# Tuning a minibinder against a Paracoccus AMP-binding protein

The surface this binder covered was a largely hydrophobic helical patch on an AMP-binding protein from Paracoccus, bordered by strand and loop residues, some of them polar or charged. The binder, an 82-residue miniprotein, met it mainly through its first two helices. All structures and shifts in binding described here came from computation, with nothing measured at the bench.

Target sequence, possibly a single domain of the protein: MQARVGALAHALTQDYGITEGDRVLVQSANCLQMLETMFACWRIGAVWVPANFRLSPDDLAYLAQSSGAKAIFCGAQFPDHAAACAVHIPAIIPIGVSPLGPDHDALIARNMGRMPPEAAMARDDPA

Starting binder: SSIREIFKEKAKELKARFFELVLKFSNDEEFELIFKIAKEFGELDLALYDDDEGDYDVIEDMLEQIQNDLDLLDELIKESSN

Here is the predicted structure of the unmutated complex.
Amino acid sequence: MQARVGALAHALTQDYGITEGDRVLVQSANCLQMLETMFACWRIGAVWVPANFRLSPDDLAYLAQSSGAKAIFCGAQFPDHAAACAVHIPAIIPIGVSPLGPDHDALIARNMGRMPPEAAMARDDPA
Amino acid sequence: SSIREIFKEKAKELKARFFELVLKFSNDEEFELIFKIAKEFGELDLALYDDDEGDYDVIEDMLEQIQNDLDLLDELIKESSN
């Protein structure tokens, strides 16, 4: 779990430009991959925002707009939800194999053994 | 400098504890409680990073609920270990 979380955190910062305080939505059934998104967000100081995966596409798009989220992890079984959010969110990351692009596991595989840079983990708190 | 910073520091402590417990679960009851706790942290973080004027009592209640559920998860894991 540690290595997978580190790889995903690296991908969020380096591939998607996610920084401290940015919202990342998650729309998924309960699974270990959902938890990995949470821990990756926490590692880089991003705000992990779980949505009820049973929301309609329109309801999820409203949440995407109102939250100002910069990325969404979306269960691959729900392409209509991903499409509805794409109007508001630049980064759509499937959980599971999807024609929409590299999924959660593909991002982890590409980044295995890497860590987010220290600057991406920085806080505003002066030391 | 603020009460919000104190709450954020407490949340970090609880998140570190949660991470260690998630590594140890072994059954469906523990799995379900893990997702309950994960969603509680999601709501807490939204409240902590929200610019709306303080729901201080609500945040304290969220922290207490997470603490209680982490204590329960810890006990369940101990019972299922060995």
């Amino acid at each position: 779990m540690q290595a997978r979380v580190g790889a995903l955190a690296h991908a969020l910062t380096q591939d998607y430009g996610i920084t401290e305080g940015d919202r990342v939505l998650v729309q998924s059934a309960n699974c270990l991959q959902m938890l990995e998104t949470m821990f990756a967000c926490w590692r880089i100081g991003a705000v992990w925002v779980p949505a009820n995966f049973r929301l309609s596409p329109d309801d999820l798009a409203y949440l995407a707009q109102s939250s100002g989220a910069k990325a969404i992890f979306c269960g691959a079984q729900f392409p209509d939800h991903a499409a509805a959010c794409a109007v508001h969110i630049p980064a759509i990351i499937p959980i599971g194999v999807s024609p929409l692009g590299p999924d959660h596991d593909a991002l982890i595989a590409r980044n295995m053994g890497r860590m987010p840079p220290e600057a991406a983990m920085a806080r505003d708190d002066p030391a | 400098s603020s009460i919000r910073e104190i709450f954020k520091e407490k949340a970090k402590e609880l998140k570190a504890r949660f991470f260690e417990l998630v590594l140890k679960f072994s059954n469906d009851e523990e799995f379900e409680l893990i997702f309950k706790i994960a969603k509680e942290f999601g709501e807490l973080d939204l409240a902590l990073y929200d610019d709306d004027e303080g729901d201080y009592d609500v945040i304290e209640d969220m922290l207490e609920q997470i603490q209680n559920d982490l204590d329960l998860l810890d006990e369940l894991i101990k019972e299922s270990s060995n």

Each variant was built on and compared with the reference, meaning the best design up to that point.

## 1. p.Lys12Arg and p.Lys15Gln

In binder helix 1, Lys12 lay against the target's like-charged Arg123, and Lys15 rested on target Trp42. With both replaced, the variant ranked far lower than the start. It could not be placed reliably on the target, so no new contacts were available to explain the loss.

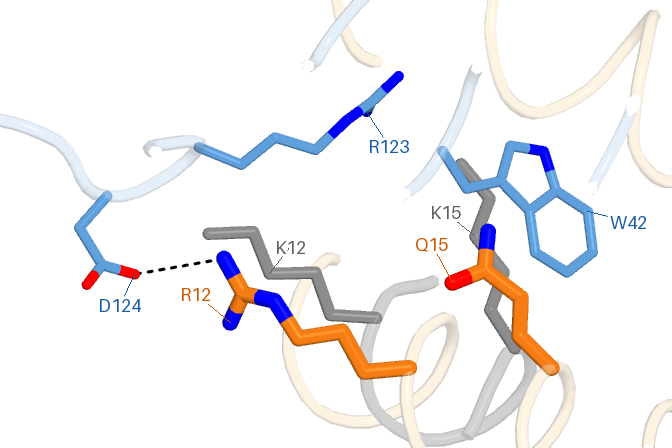
Binder p.Lys15Gln and p.Lys12Arg, with old side chains in gray, new ones in orange, and target Trp42, Arg123 and Asp124 in blue. In every panel, a dashed line is a polar contact in that particular model; the discussion ignores those that don't recur across predictions.

## 2. p.Glu9Asp and p.Asp45Lys

Binder Glu9, in helix 1, formed a salt bridge with target Arg123, while Asp45, in binder helix 2, hydrogen-bonded to target Trp42. Computed binding fell steeply, and no dependable binding mode emerged. Aspartate has less reach than glutamate, and lysine cannot accept a hydrogen bond from the indole NH, so either polar link may have failed.

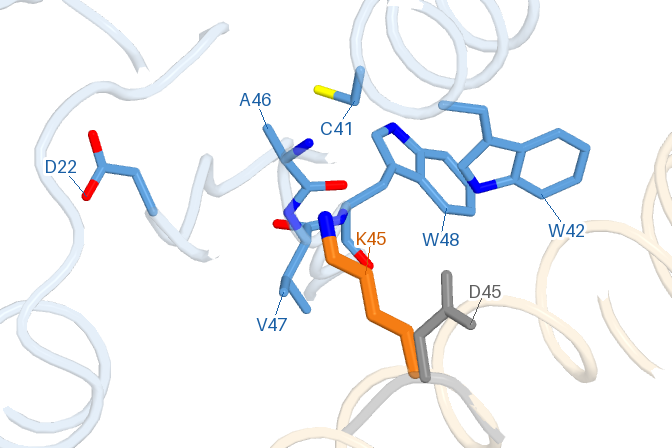
Binder p.Asp45Lys near target Trp42, Val47 and Trp48, with the variant overlaid on the earlier design's pose.

## 3. p.Phe35Val and p.Asp57Lys

Phe35, in binder helix 2, covered target Asn30, Cys31, Met34 and Leu35, whereas Asp57, in binder helix 3, had no lasting contact. The ranking was essentially unchanged, and the start remained the reference. Val35 reached only target Asn30 and Met34, but binder Phe31 picked up target Asn30, Cys31 and Leu35. That neighboring ring may have compensated for the smaller side chain.

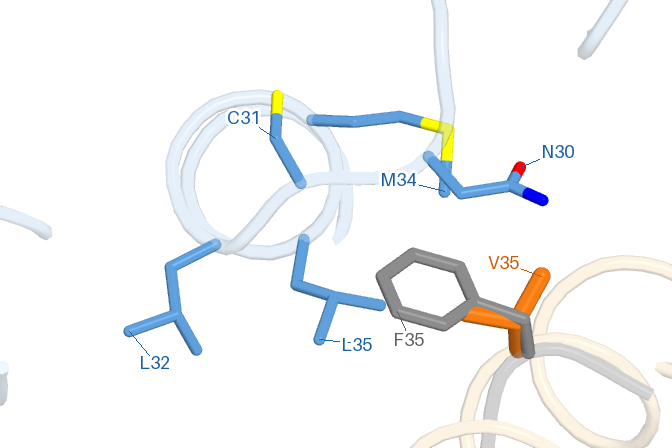
Binder p.Phe35Val beside target Asn30, Cys31, Leu32, Met34 and Leu35.

## 4. p.Lys39Phe and p.Asp50Thr

Both sites were in binder helix 2, where Lys39 only grazed target Asn30, Met34 and Pro50, and Asp50 hardly reached target Arg23. Computed binding went up, and this variant became the reference.

Phe39 settled against target Met34 and Pro50, and Thr50 met target Val47, which binder Tyr49 released. Binder Phe31 also gained target Asn30. An aromatic ring suits methionine and proline, and threonine offers valine a methyl group, so trading loosely engaged charges for nonpolar contact probably helped. The share owed to each substitution was not separated.

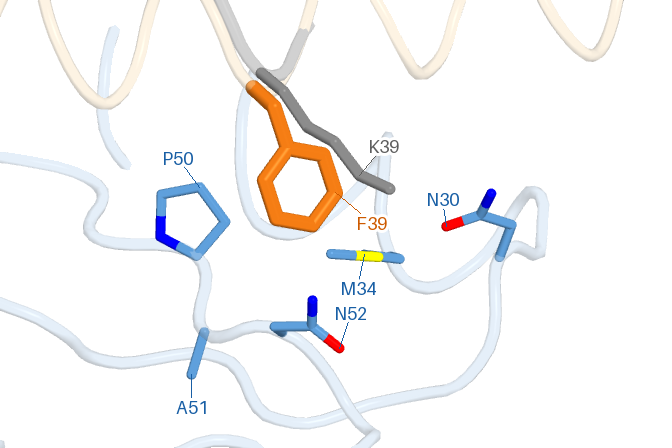
Binder p.Lys39Phe with target Asn30, Met34, Pro50, Ala51 and Asn52.

## 5. p.Ala38Gly and p.Phe39Trp

In binder helix 2, Ala38 sat against target Trp48, and Phe39 against target Met34 and Pro50. This pair was expected to hurt badly. Trp39 kept those partners and added target Ala51 and Asn52, but Gly38 only brushed target Met38 and Trp48, and binder Phe31 lost target Asn30. Glycine may have left a gap and loosened the helix, or the indole may have fitted poorly despite its wider reach.

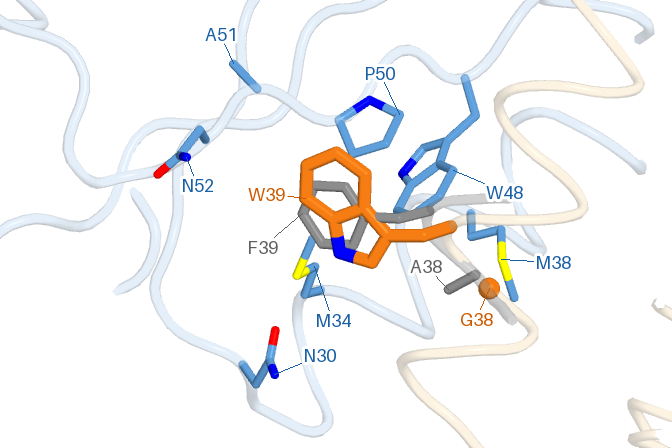
Binder p.Phe39Trp and p.Ala38Gly among target Met34, Met38, Trp48, Pro50, Ala51 and Asn52.

## 6. p.Lys15Leu and p.Phe39Leu

In the current reference, binder Lys15 touched target Trp42 and formed a salt bridge with target Asp124, while binder Phe39 covered target Met34 and Pro50. The double leucine variant ranked far lower. Its position on the target was too uncertain to read contacts from, though losing the charge, the ring or both was a plausible cause.

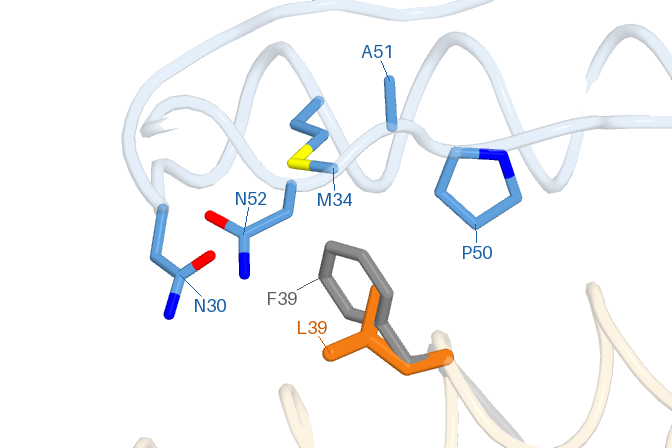
Binder p.Phe39Leu near target Met34 and Pro50, with the variant superimposed on the earlier design's pose.

## 7. p.Ala47Pro and p.Tyr49Phe

Along binder helix 2, Ala47 had no consistent partner, while Tyr49 leaned on target Arg123 and hydrogen-bonded to target Asp124. Computed binding stayed about level, and the substitutions were not kept. Pro47 remained unengaged, Phe49 merely skimmed target Val47, and binder Phe31 lost target Asn30. The tyrosine's hydrogen bond therefore seemed dispensable. The contacts did not explain why proline, usually disruptive in a helix, was tolerated.

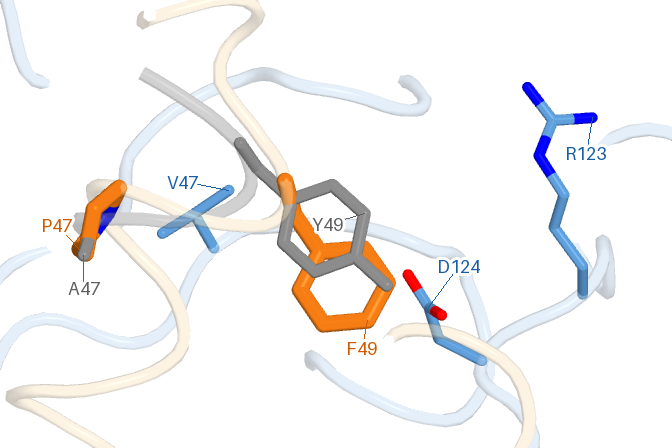
Binder p.Tyr49Phe and p.Ala47Pro with target Val47, Arg123 and Asp124.

## 8. p.Phe35Leu and p.Leu46Phe

Binder Phe35 spanned target Asn30, Cys31, Met34 and Leu35, and Leu46, farther along the same helix, met Val49 on a target strand. The variant ranked lower. Leu35 of the binder retained only target Asn30, and Phe46 found no stable contact. Since valine had been tolerated at binder position 35, losing that ring was probably not the whole story. Here no neighbor compensated, and the strand contact disappeared too.

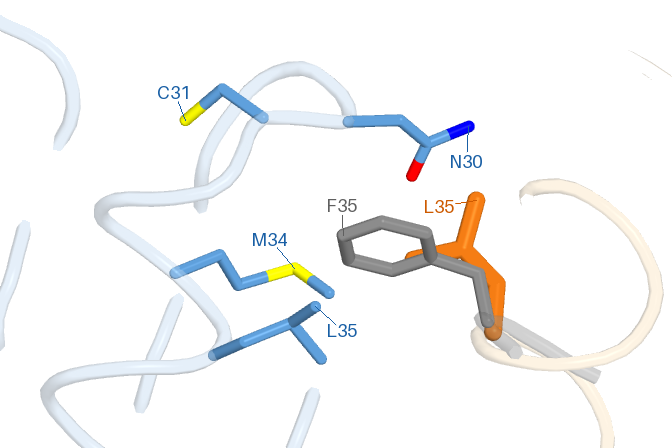
Binder p.Phe35Leu next to target Asn30, Cys31, Met34 and Leu35.

## 9. p.Lys15Ser and p.Phe39Ile

These substitutions replaced the binder lysine that touched target Trp42 and Asp124 and the ring that lay over target Met34 and Pro50. Computed binding dropped sharply.

Ser15 kept target Trp42 but lost the salt bridge, and Ile39 held only target Pro50. Binder Phe18, Val22 and Phe25 also parted from target Trp42, Met1 and Leu32, respectively. A new salt bridge between binder Asp45 and target Arg123 apparently could not offset such widespread loss of packing.

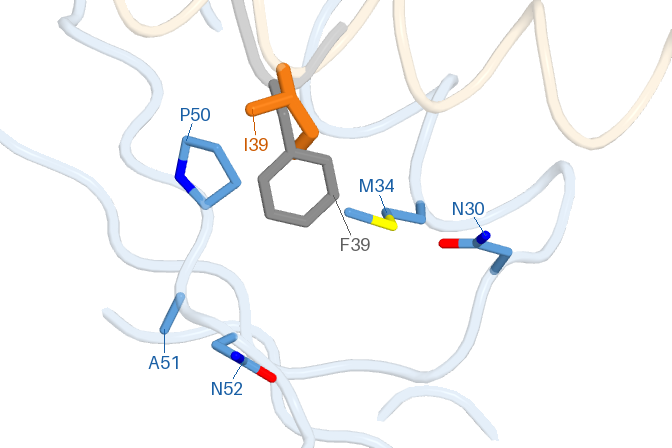
Binder p.Phe39Ile alongside target Asn30, Met34, Pro50, Ala51 and Asn52.

## 10. p.Lys12Tyr and p.Lys15Gln

Binder Lys12 lay along target Arg123 and hydrogen-bonded to its backbone, while binder Lys15 engaged target Trp42 and Asp124. Changing both was expected to hurt. Tyr12 still touched and hydrogen-bonded to target Arg123, and Gln15 stayed on target Trp42. The missing salt bridge to target Asp124 was the most visible explanation, although a cost from tyrosine could not be excluded.

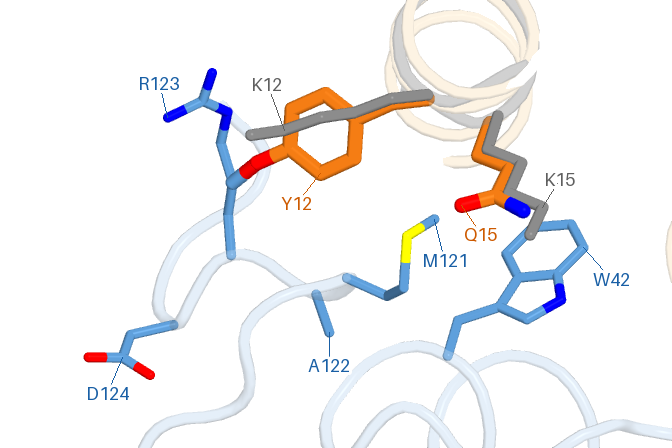
Binder p.Lys12Tyr and p.Lys15Gln near target Trp42, Arg123 and Asp124.

## 11. p.Arg4Met and p.Phe19Met

In binder helix 1, Arg4 made no persistent contact, and Phe19 touched target Met1, Gln2, Phe39 and Pro126. This variant ranked higher and became the reference, adding both methionines to the substitutions from variant 4.

Met4 stayed off the interface, while Met19 nestled against target Phe39 and Trp42. Binder Leu46 gained target Val47, and binder Val22 lost target Met1. A flexible, sulfur-containing side chain may have fitted the two aromatic rings better than phenylalanine did, though an indirect effect of Met4 remained possible.

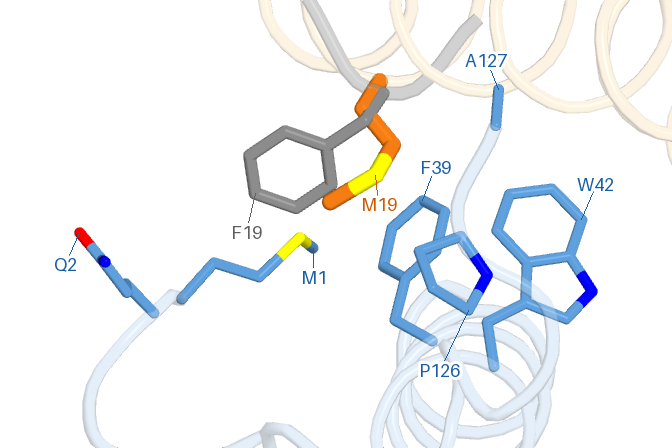
Binder p.Phe19Met with target Met1, Gln2, Phe39, Trp42 and Pro126.

## 12. p.Lys15Gln and p.Phe31Met

In the new reference, binder Lys15 touched only target Trp42, and Phe31, in binder helix 2, touched target Asn30. The result was a large fall in computed binding. Gln15 preserved its contact, but Met31 disengaged, and binder Phe39 and Leu46 lost target Ala51 and Val47, respectively. With no salt bridge at position 15 to lose this time, poorer seating of helix 2 seemed a reasonable explanation.

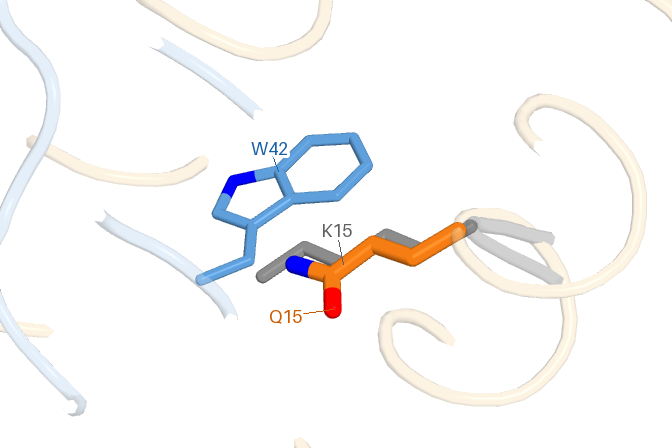
Binder p.Lys15Gln beside target Trp42.

## 13. p.Glu13Arg and p.Glu30Leu

Neither Glu13 in binder helix 1 nor Glu30 in binder helix 2 had a regular target partner. Replacing them gave a design that ranked lower. The new side chains were equally unengaged, and binder Phe31 gained target Cys31 and Leu32. However, binder Phe18, Met19 and Phe39 lost target Phe39, Trp42 and Ala51, respectively. The effect looked indirect, perhaps arising from altered charge or helix placement.

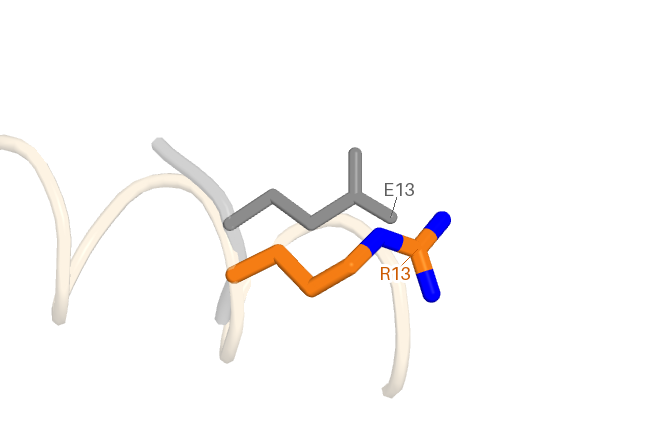
Binder p.Glu13Arg, with no target residue near enough to be drawn.

## 14. p.Phe18Trp and p.Phe35Asp

Phe18, in binder helix 1, lay among target Met38, Phe39 and Trp42, and binder Phe35 covered target Asn30, Cys31, Met34 and Leu35. Together the substitutions were expected to hurt severely.

Trp18 kept its partners and added target Leu35, but Asp35 scarcely reached target Met34. Binder Leu23, Phe31 and Ala38 lost target Met1, Asn30 and Met38, respectively, while binder Phe39 gained target Asn52. Placing a carboxylate on a greasy patch was the likeliest problem, though the bulkier tryptophan may also have displaced its neighbors.

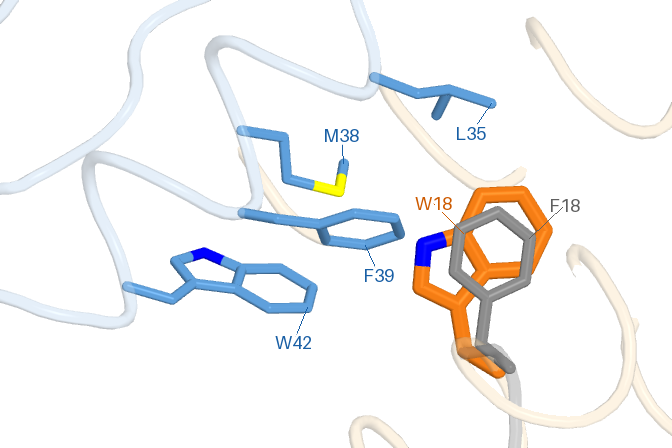
Binder p.Phe18Trp among target Leu35, Met38, Phe39 and Trp42.

## 15. p.Phe31Thr and p.Thr50Glu

Binder Phe31 rested on target Asn30, and binder Thr50 by now made only glancing contact with target Arg23. Computed binding went down. Neither new residue held on to the target, so Glu50 formed no salt bridge, and binder Phe39 lost target Ala51. As in variant 12, removing the ring at position 31 may have unsettled helix 2.

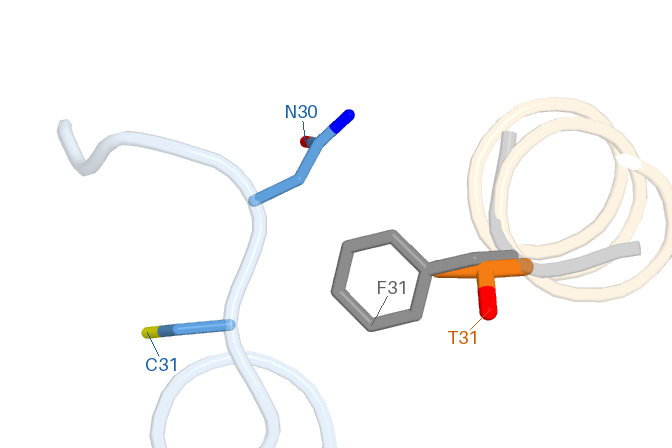
Binder p.Phe31Thr near target Asn30 and Cys31.

## 16. p.Met19Leu and p.Asp45Trp

Binder Met19 contacted target Phe39 and Trp42, and binder Asp45 hydrogen-bonded to that same tryptophan. The variant ranked far below the reference. Leu19 kept both partners, whereas Trp45 replaced the hydrogen bond with simple packing. Binder Phe18 and Ala38 lost target Phe39 and Met38, respectively, although binder Phe31 gained target Cys31 and binder Glu32 hydrogen-bonded to target Asn30. Taken with variant 2, this suggested that position 45 preferred a small hydrogen-bond acceptor, though neither variant isolated it.

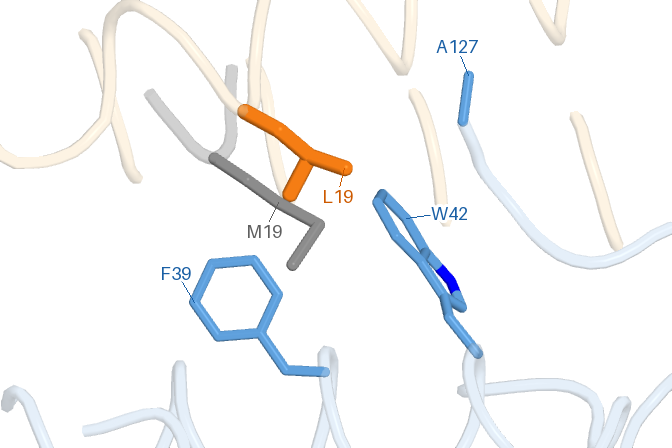
Binder p.Met19Leu with target Phe39, Trp42 and Ala127.

## The resulting design and what the target favored

The best design was variant 11, carrying p.Arg4Met, p.Phe19Met, p.Lys39Phe and p.Asp50Thr. It ranked far higher than the start, and its interface was predicted with confidence.

Final binder: SSIMEIFKEKAKELKARFMELVLKFSNDEEFELIFKIAFEFGELDLALYTDDEGDYDVIEDMLEQIQNDLDLLDELIKESSN

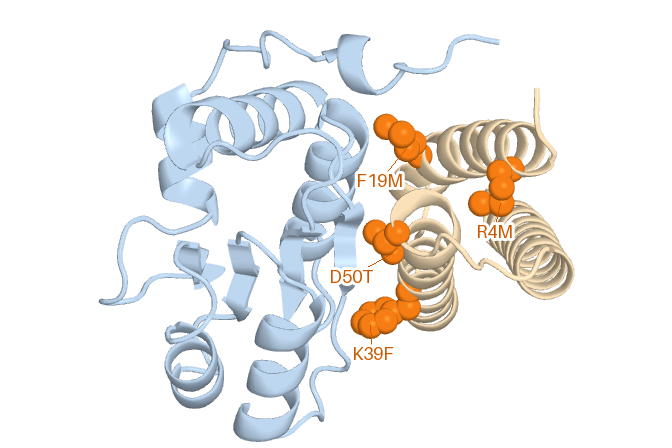
The whole final complex, with the target in pale blue, the binder in pale orange and side chains that differ from the start as orange spheres.

The predictions favored a broad hydrophobic face across two binder helices. On helix 1, this meant an aromatic Phe18 and a flexible Met19 against target Phe39 and Trp42, supported by the binder's aliphatic Val22 and Leu23. On helix 2, it meant Phe31 at target Asn30, nonpolar Ile34 and Phe35 around target Leu35, a compact Ala38 against target Met38 and Trp48, Phe39 over target Met34, Pro50 and Ala51, and Leu46 on target Val47 and Val49. Target Trp42 was the hub, also receiving binder Lys15, Phe41 and a hydrogen bond with binder Asp45.

The predictions disfavored variants with aspartate at binder position 35, glycine at 38 or phenylalanine at 46, and every variant that replaced binder Lys15, Phe31, Phe39 or Asp45. Because substitutions always came in pairs, each of these preferences remained an inference. Overall, the favored designs added nonpolar contact while keeping both helices seated, whereas those in which a larger side chain gained partners as its neighbors lost theirs ranked lower.